# Editing a nanobody against a clostridial excisionase

Near the end of the target, an excisionase from Clostridia, a tyrosine sits between a lysine and a glycine where a helix gives way to a short tail. Its ring can press against nonpolar side chains, while its hydroxyl can form hydrogen bonds.

Target sequence: MSYETVPGKETDPSRDQKYESPLMTFEEFLAYLKIGRTKGRELTRNPNYRFVVRIGRKVMVHKELLDDYLKKAAKYGLDI

Starting nanobody: QVQLQESGGGLVQAGGSLRLSCAASGRTSSNYPMGWFRQAPGKEREFVTAIRWSGVPSNYADSVKGRFTISRDNAKNTAYLQMNSLKPEDTAVYYCAGISLDTSGPGVIYKYWGQGTQVTVSS

Backbone model:
Amino acid sequence: MSYETVPGKETDPSRDQKYESPLMTFEEFLAYLKIGRTKGRELTRNPNYRFVVRIGRKVMVHKELLDDYLKKAAKYGLDI
Amino acid sequence: QVQLQESGGGLVQAGGSLRLSCAASGRTSSNYPMGWFRQAPGKEREFVTAIRWSGVPSNYADSVKGRFTISRDNAKNTAYLQMNSLKPEDTAVYYCAGISLDTSGPGVIYKYWGQGTQVTVSS
Repeated sequence: MSYETVPGKETDPSRDQKYESPLMTFEEFLAYLKIGRTKGRELTRNPNYRFVVRIGRKVMVHKELLDDYLKKAAKYGLDI
Repeated sequence: QVQLQESGGGLVQAGGSLRLSCAASGRTSSNYPMGWFRQAPGKEREFVTAIRWSGVPSNYADSVKGRFTISRDNAKNTAYLQMNSLKPEDTAVYYCAGISLDTSGPGVIYKYWGQGTQVTVSS
């Protein structure tokens, strides 16, 4: 019997793959934009910003929606 | 409610200049960027340029860079488009717009359009 690598039976302790999340935590969002907590809270509390996702009590930021908004803000001169 | 009125369009020979104005009237609760768009017959409306409330231009379409300059005078609630070195390809109806956040999705909603002003550049 020939096989290439067969997951699950082998001694690979890292067989679980990390899935990239479309969501950033609040701290990741601050680091991504290089902004402070006060500005970050202002942005995530503004209901006009559709890149904010709430999961229970956690505030998360959808990265692709944020990037799309940033491109449009730069093009049209919308301040954040 | 905000109303936008364009003016300054007309017929000009290639190489000439025109200055468009967009006067805003009425009340608004926030300060928005203003922009210029244009639409030639049989074509889709295209972005030309926009300017921040601060008076700093945000972008120019590649086809107009170096020839067109946007400015604004917030005391008069007016935006201007100085168009130099005009070409026949600049022939279009020019529309002013107020530019705001899209509260229904990730896009930008242009809340207020003017009626447009015709610019015709003859060869």

Every structure here was computed, and every effect on binding came from a prediction model's assessment of the interface, not from measurement. Numbering runs sequentially along each chain rather than following an antibody scheme. Edits were always made to the nanobody, often in its binding loops, CDR1, CDR2 and CDR3. The starting sequence, which had no reliable predicted placement on the target, was the current lead at the outset.

## Design 1

Relative to the current lead, changing serine 100 and valine 108 to tyrosine seemed to leave predicted complex formation about the same. Large aromatic rings can fill surface hollows, but these CDR3 additions did not settle the nanobody into a position. Neither was kept.

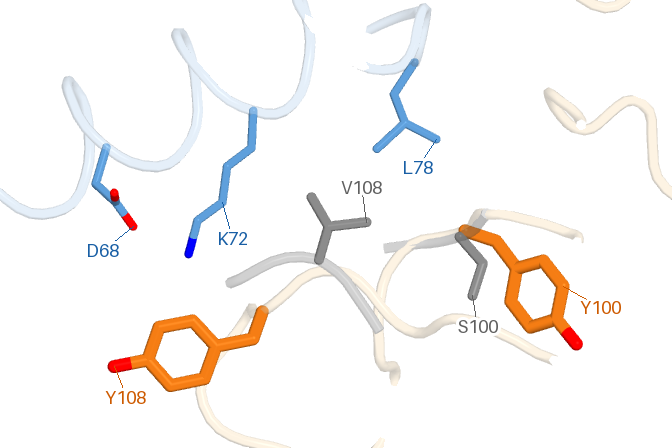
Serine 100 and valine 108 to tyrosine, with old side chains in gray (overlaid on the new pose), new ones in orange, and target Asp68, Lys72 and Leu78 in blue. In every panel, a dashed line is a polar contact in that particular model; the text follows the consensus of the predictions, so the two can differ.

## Design 2

Serine 58 to alanine, in CDR2, was expected to leave affinity roughly intact. The edit removed a hydroxyl, but with docking uncertain before and after, that group's role could not be read. Serine stayed.

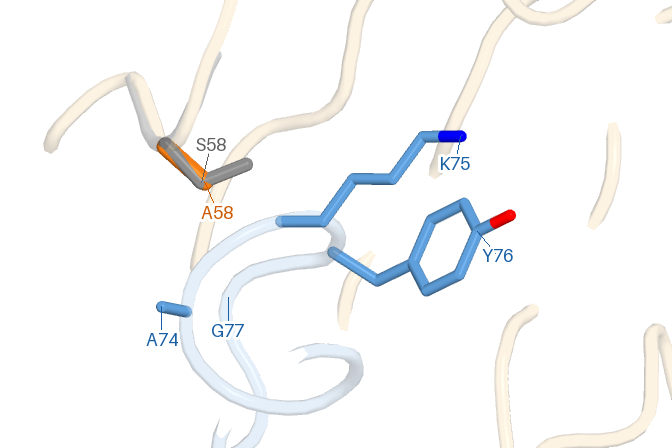
Serine 58 to alanine, with target Ala74, Lys75, Tyr76 and Gly77.

## Design 3

With arginine 52 to leucine in CDR2, plus isoleucine 99 to valine and threonine 103 to lysine in CDR3, predicted binding appeared diminished. No dependable contacts were available to apportion the loss, and all three were dropped.

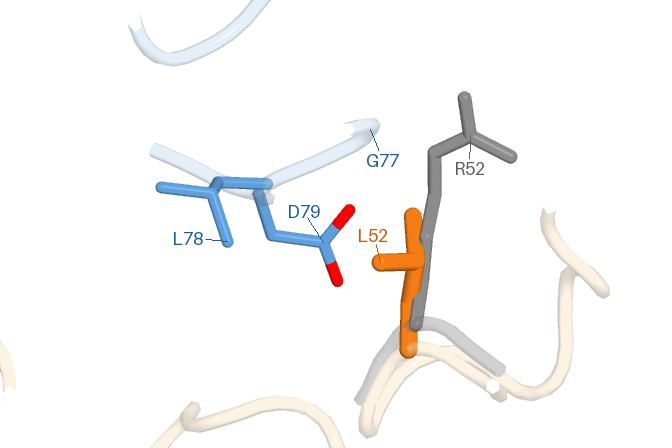
Arginine 52 to leucine, the old binder overlaid on the new pose, with target Gly77, Leu78 and Asp79.

## Design 4

For alanine 50 to leucine, in CDR2, predicted binding went down. The larger side chain may have caused crowding, though the placement was too uncertain to show it. Alanine was retained.

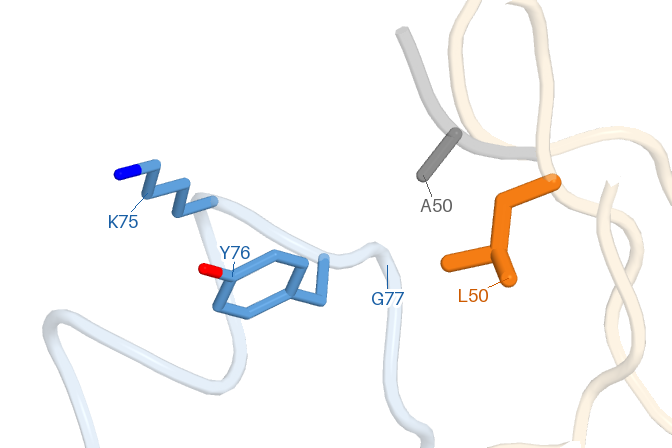
Alanine 50 to leucine, with target Lys75, Tyr76 and Gly77.

## Design 5

According to the model, leucine 101 to threonine with tyrosine 110 to tryptophan likely weakened binding. CDR3 became more polar at one position and bulkier at the other, but no trustworthy complex emerged to explain the result. Both edits were discarded.

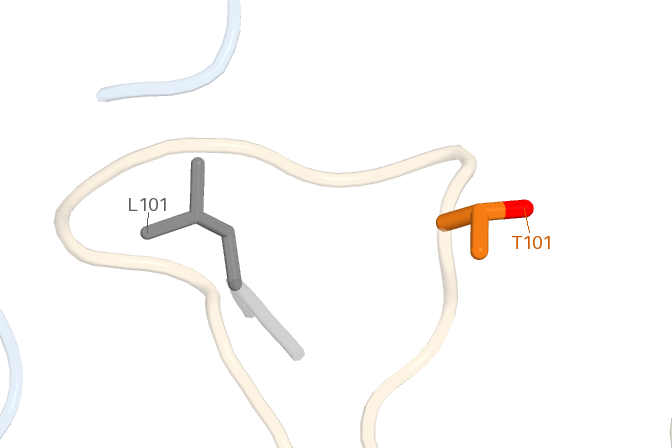
Leucine 101 to threonine, the old binder overlaid on the new pose, with no target residue near enough to draw.

## Design 6

Compared with the current lead, isoleucine 99 to leucine seemed to disfavor the modelled complex. These isomers differ in where they branch, which hinted that shape mattered, although docking remained unresolved. Isoleucine stayed.

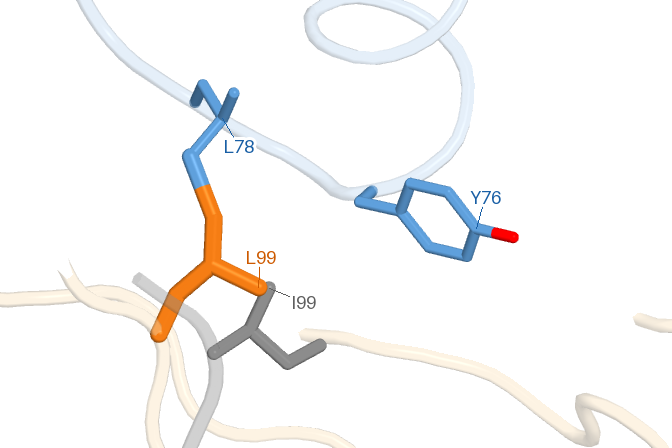
Isoleucine 99 to leucine, with target Tyr76 and Leu78.

## Design 7

Isoleucine 99 to methionine was expected to lower affinity. Methionine is also nonpolar, but unbranched and more flexible, so hydrophobicity alone was apparently insufficient. There were again no reliable contacts to inspect, and the edit was dropped.

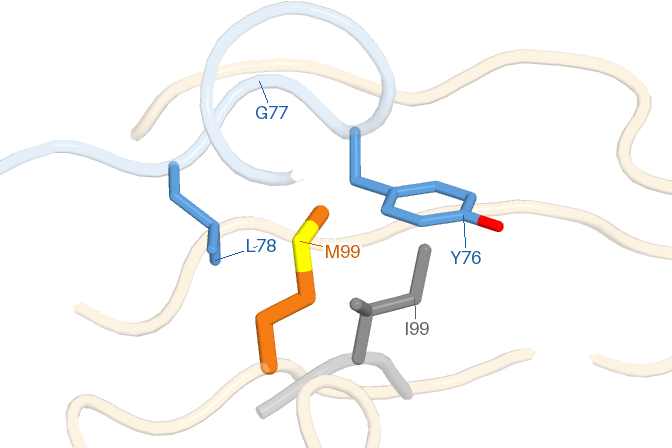
Isoleucine 99 to methionine, with target Tyr76, Gly77 and Leu78.

## Design 8

In the presence of tyrosine 110 to lysine, predicted binding appeared enhanced. The nanobody now took up a credible position, yet its Lys110 made no consistent contact with the target. The benefit may have been indirect, perhaps through the shape of CDR3. This became the current lead.

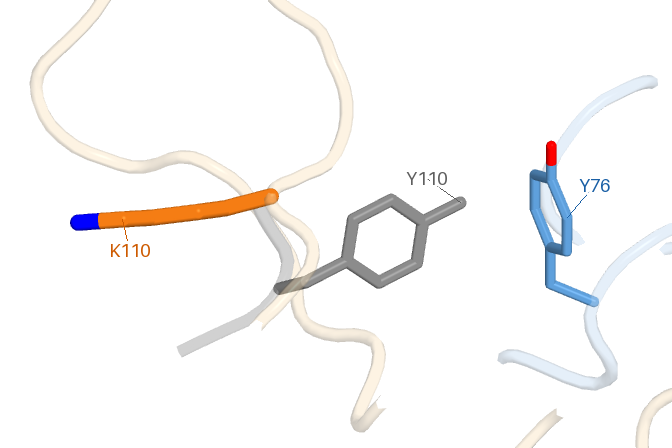
Tyrosine 110 to lysine, with target Tyr76.

## Design 9

For asparagine 59 to tryptophan, glycine 107 to aspartate and lysine 111 to phenylalanine together, predicted binding went up. In CDR2, Trp59 lay against target Lys75, which the asparagine had only grazed. In CDR3, Phe111 took over the lysine's contact with target Tyr76, while Asp107, like the glycine, only brushed target Arg50. Binder Leu101 and Ile109 also gained contact with target Leu78, and binder Val108 with target Tyr49, though CDR3 gave up some contact with target Asn48 and Arg50.

Aromatic rings plausibly suited both a lysine's hydrocarbon stem and a tyrosine's ring, but no single edit could be credited. All three entered the current lead.

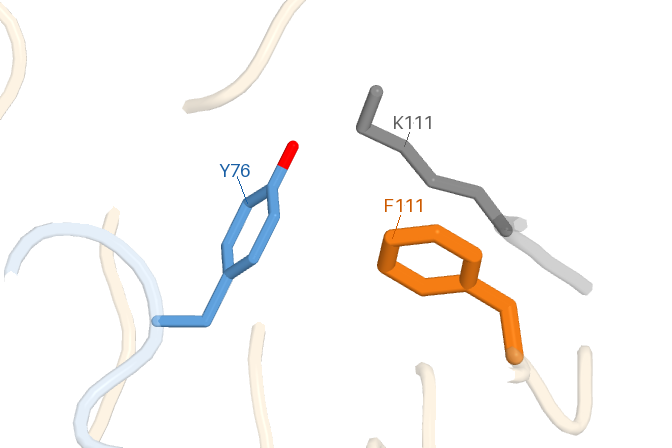
Lysine 111 to phenylalanine, with target Tyr76.

## Design 10

By the model's account, proline 33 to valine likely weakened binding severely. This CDR1 proline had rested against target Tyr76, Gly77 and Leu78, and with valine the complex lost its defined arrangement. Proline's compact ring and restricted backbone probably suited so close an approach. It was retained.

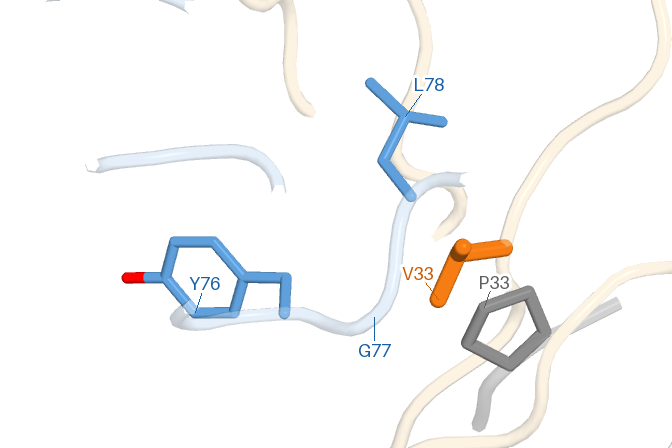
Proline 33 to valine, with target Tyr76, Gly77 and Leu78.

## Design 11

Against the current lead, serine 58 to threonine, serine 100 to phenylalanine and glycine 105 to histidine seemed to leave predicted complex formation about unchanged. Thr58 preserved the serine's hydrogen bond to the backbone of target Lys75 and added packing there. Phe100, despite its size, still only skimmed target Leu78.

The backbone hydrogen bond to target Asn48 passed from binder position 105 to Ser104. Binder Pro106 and Asp107 gained contact with target Tyr49 and Arg50, respectively, while binder Val108 left target Tyr49 and Tyr69. Gains and losses may have cancelled, and no edit was kept.

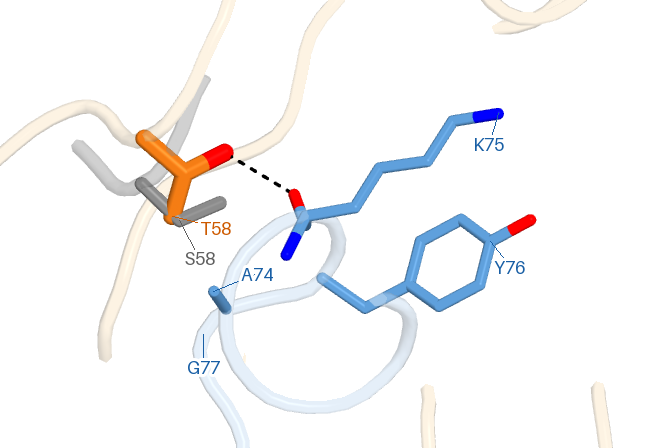
Serine 58 to threonine, with target Ala74, Lys75, Tyr76 and Gly77.

## Design 12

Isoleucine 99 to leucine, now made in a well-placed nanobody, was expected to lower affinity sharply. The isoleucine had nestled against target Tyr76 and Leu78, whereas leucine left no reliable docking. Moving a branch by one carbon was apparently enough to spoil the fit. Isoleucine stayed.

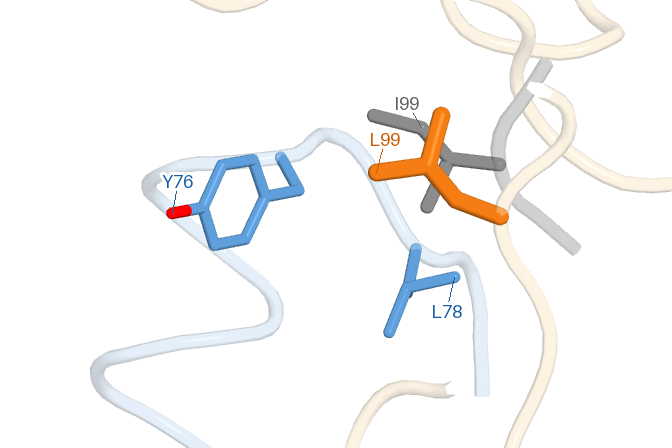
Isoleucine 99 to leucine, with target Tyr76 and Leu78.

## Design 13

With proline 33 to isoleucine and leucine 101 to methionine, predicted binding appeared greatly diminished. The proline had touched target Tyr76, Gly77 and Leu78, and the leucine target Leu78 and Ile80, but the edited nanobody could not be placed with confidence. Design 10 made the loss of proline a suspect, without clearing methionine. Both edits were dropped.

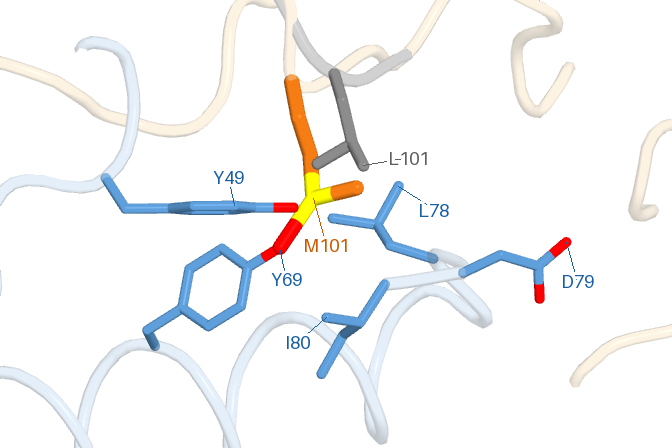
Leucine 101 to methionine, with target Tyr49, Tyr69, Leu78, Asp79 and Ile80.

## Design 14

For phenylalanine 111 to tyrosine, predicted binding went down. The ring still lay against target Tyr76 and even gained a hydrogen bond to it. However, binder Val108 lost contact with target Tyr49, and binder Ile109 with target Leu78. Accommodating the hydroxyl may have shifted CDR3, costing more than the bond returned. Phenylalanine stayed.

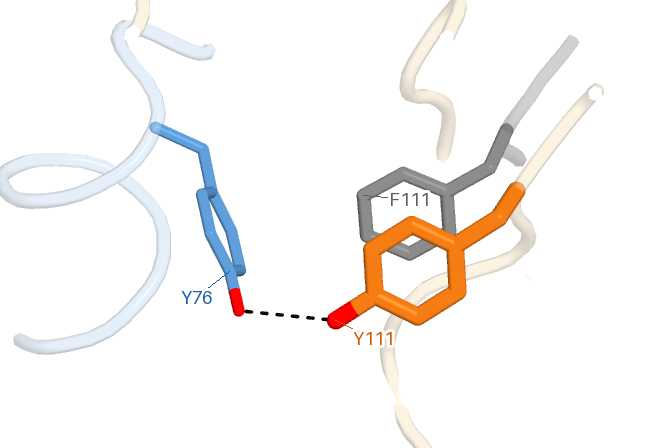
Phenylalanine 111 to tyrosine, with target Tyr76.

## Design 15

From what the model said, tryptophan 53 to arginine with glycine 105 to tyrosine likely enhanced binding. Neither residue at CDR2 position 53 touched the target consistently. Tyr105 leaned against target Asn48, and the glycine's backbone hydrogen bond to that residue passed to binder Ser104. Binder Pro106 and Asp107 met target Tyr49, as binder Val108 withdrew from target Tyr49 and Tyr69.

A similar rearrangement had brought no gain in design 11, so the tyrosine's packing or an indirect effect of the arginine may have made the difference. Both joined the current lead.

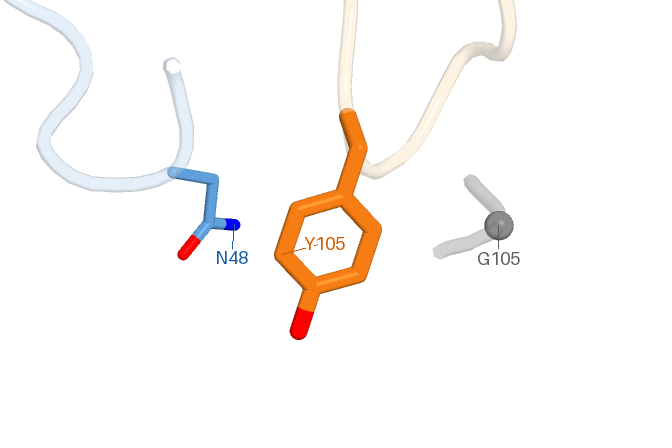
Glycine 105 to tyrosine, the old binder overlaid on the new pose, with target Asn48.

## Design 16

Relative to the current lead, leucine 101 to proline seemed to favor the modelled complex. The leucine had pressed against target Leu78, which proline hardly reached. Elsewhere, binder Pro33 gained contact with target Tyr76 and binder Trp59 with target Ala74. Binder Tyr105 moved from target Asn48 to Arg50, and binder Ser104 lost its hydrogen bond. Proline may have helped by restraining CDR3 in a useful shape, and it was carried forward.

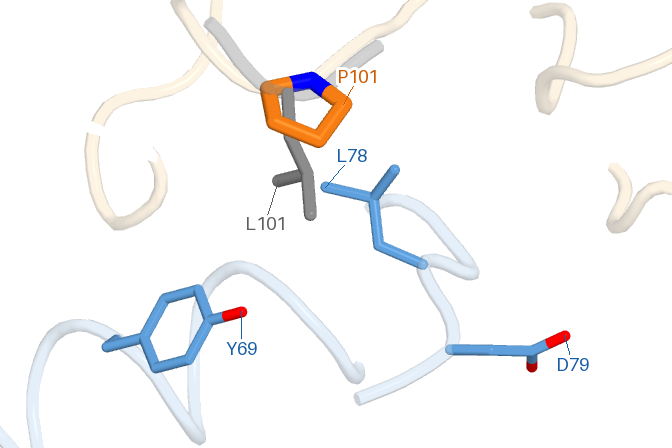
Leucine 101 to proline, with target Tyr69, Leu78 and Asp79.

## Design 17

Isoleucine 109 to proline was expected to raise affinity. Proline kept the isoleucine's contacts with target Lys72 and Tyr76 but gave up target Leu78. Binder Trp59 extended its reach to target Lys71, while binder Pro33 parted from target Tyr76. These exchanges did not clearly explain the gain, though a stiffer CDR3 could have lowered the cost of adopting its bound shape. This became the current lead.

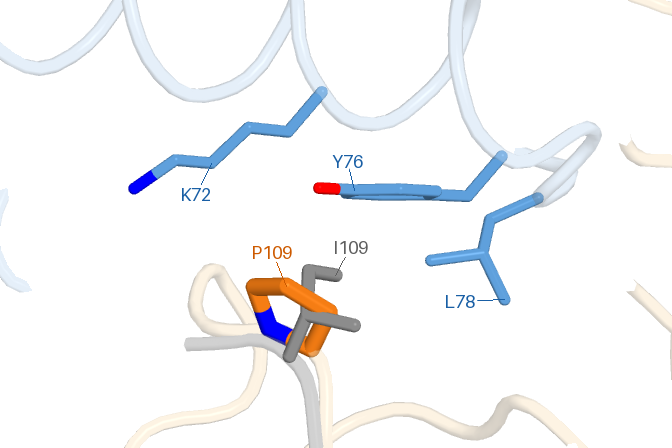
Isoleucine 109 to proline, with target Lys72, Tyr76 and Leu78.

## Design 18

In the presence of arginine 52 to leucine, isoleucine 99 to threonine and phenylalanine 111 to leucine, predicted binding appeared drastically diminished. Arg52 had lain against target Gly77, Ile99 against target Tyr76 and Leu78, and Phe111 against target Tyr76. Afterwards, no dependable placement remained. Disturbing so much packing around one patch probably undid the interface, although the individual costs were unknown. None was kept.

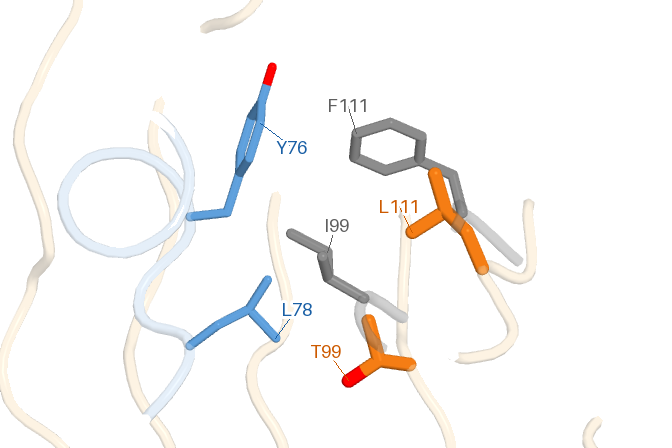
Isoleucine 99 to threonine and phenylalanine 111 to leucine, overlaid on the earlier design's pose, with target Tyr76 and Leu78.

## Design 19

For isoleucine 99 to phenylalanine, predicted binding fell steeply. The ring still met target Tyr76 but lost the isoleucine's contact with target Leu78. Binder Pro109 picked up that leucine, while binder Trp59 let go of target Lys71. A flat, bulky ring apparently could not fit against both of isoleucine's partners, and the edit was dropped.

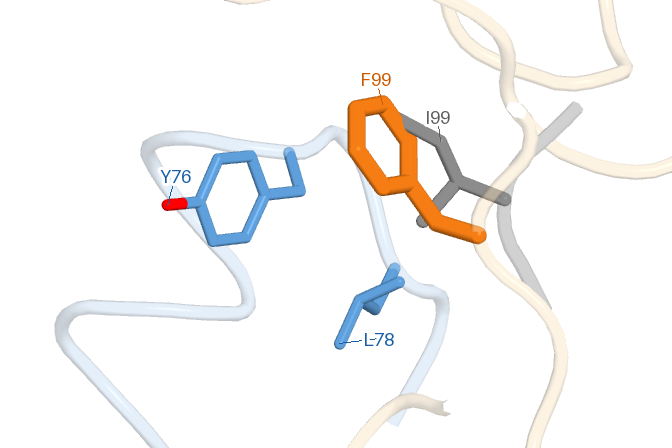
Isoleucine 99 to phenylalanine, with target Tyr76 and Leu78.

## The resulting nanobody

Design 17 was the best overall, with a confidently modelled interface and far better predicted binding than the start. It carried Arg53, Trp59, Pro101, Tyr105, Asp107, Pro109, Lys110 and Phe111.

Final sequence: QVQLQESGGGLVQAGGSLRLSCAASGRTSSNYPMGWFRQAPGKEREFVTAIRRSGVPSWYADSVKGRFTISRDNAKNTAYLQMNSLKPEDTAVYYCAGISPDTSYPDVPKFYWGQGTQVTVSS

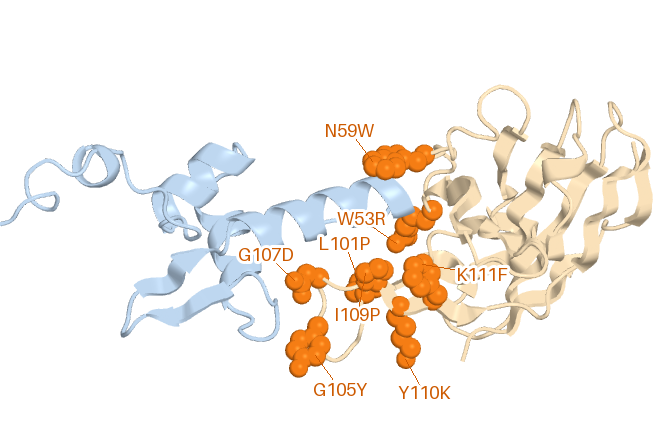
The whole final complex, with the target in pale blue, the binder in pale orange, and side chains that differ from the start as orange spheres.

## What this target wants from a binder

The predictions favored a close, nonpolar enclosure for target Tyr76, built from binder Ala50, Ile99, Pro109 and Phe111, with Phe37 and Phe47 from the framework. Isoleucine at binder position 99 also reached target Leu78, and every design replacing it fared worse. Binder Pro33 covered target Gly77 and Leu78, with binder Arg52 also against that glycine.

Along the target's helix, the modelled interface paired a broad aromatic, binder Trp59, with Lys71, Ala74 and Lys75, while the small, polar binder Ser58 hydrogen-bonded to the Lys75 backbone. At the target's Asn48 to Phe51 loop, binder residues 105 to 108 supplied packing, and the acidic Asp107 formed a salt bridge and a backbone hydrogen bond with target Arg50, though its contribution was never isolated. Away from direct packing, the predictions favored lysine at binder position 110 and proline at 101, the latter perhaps shaping CDR3 together with Pro109.

The predictions argued against replacing binder Pro33 or Ile99, even with similarly nonpolar residues, against enlarging Ala50 to leucine, and against adding a hydroxyl to Phe111. They favored preserving the fit around the target's tyrosine over gaining an extra hydrogen bond to it.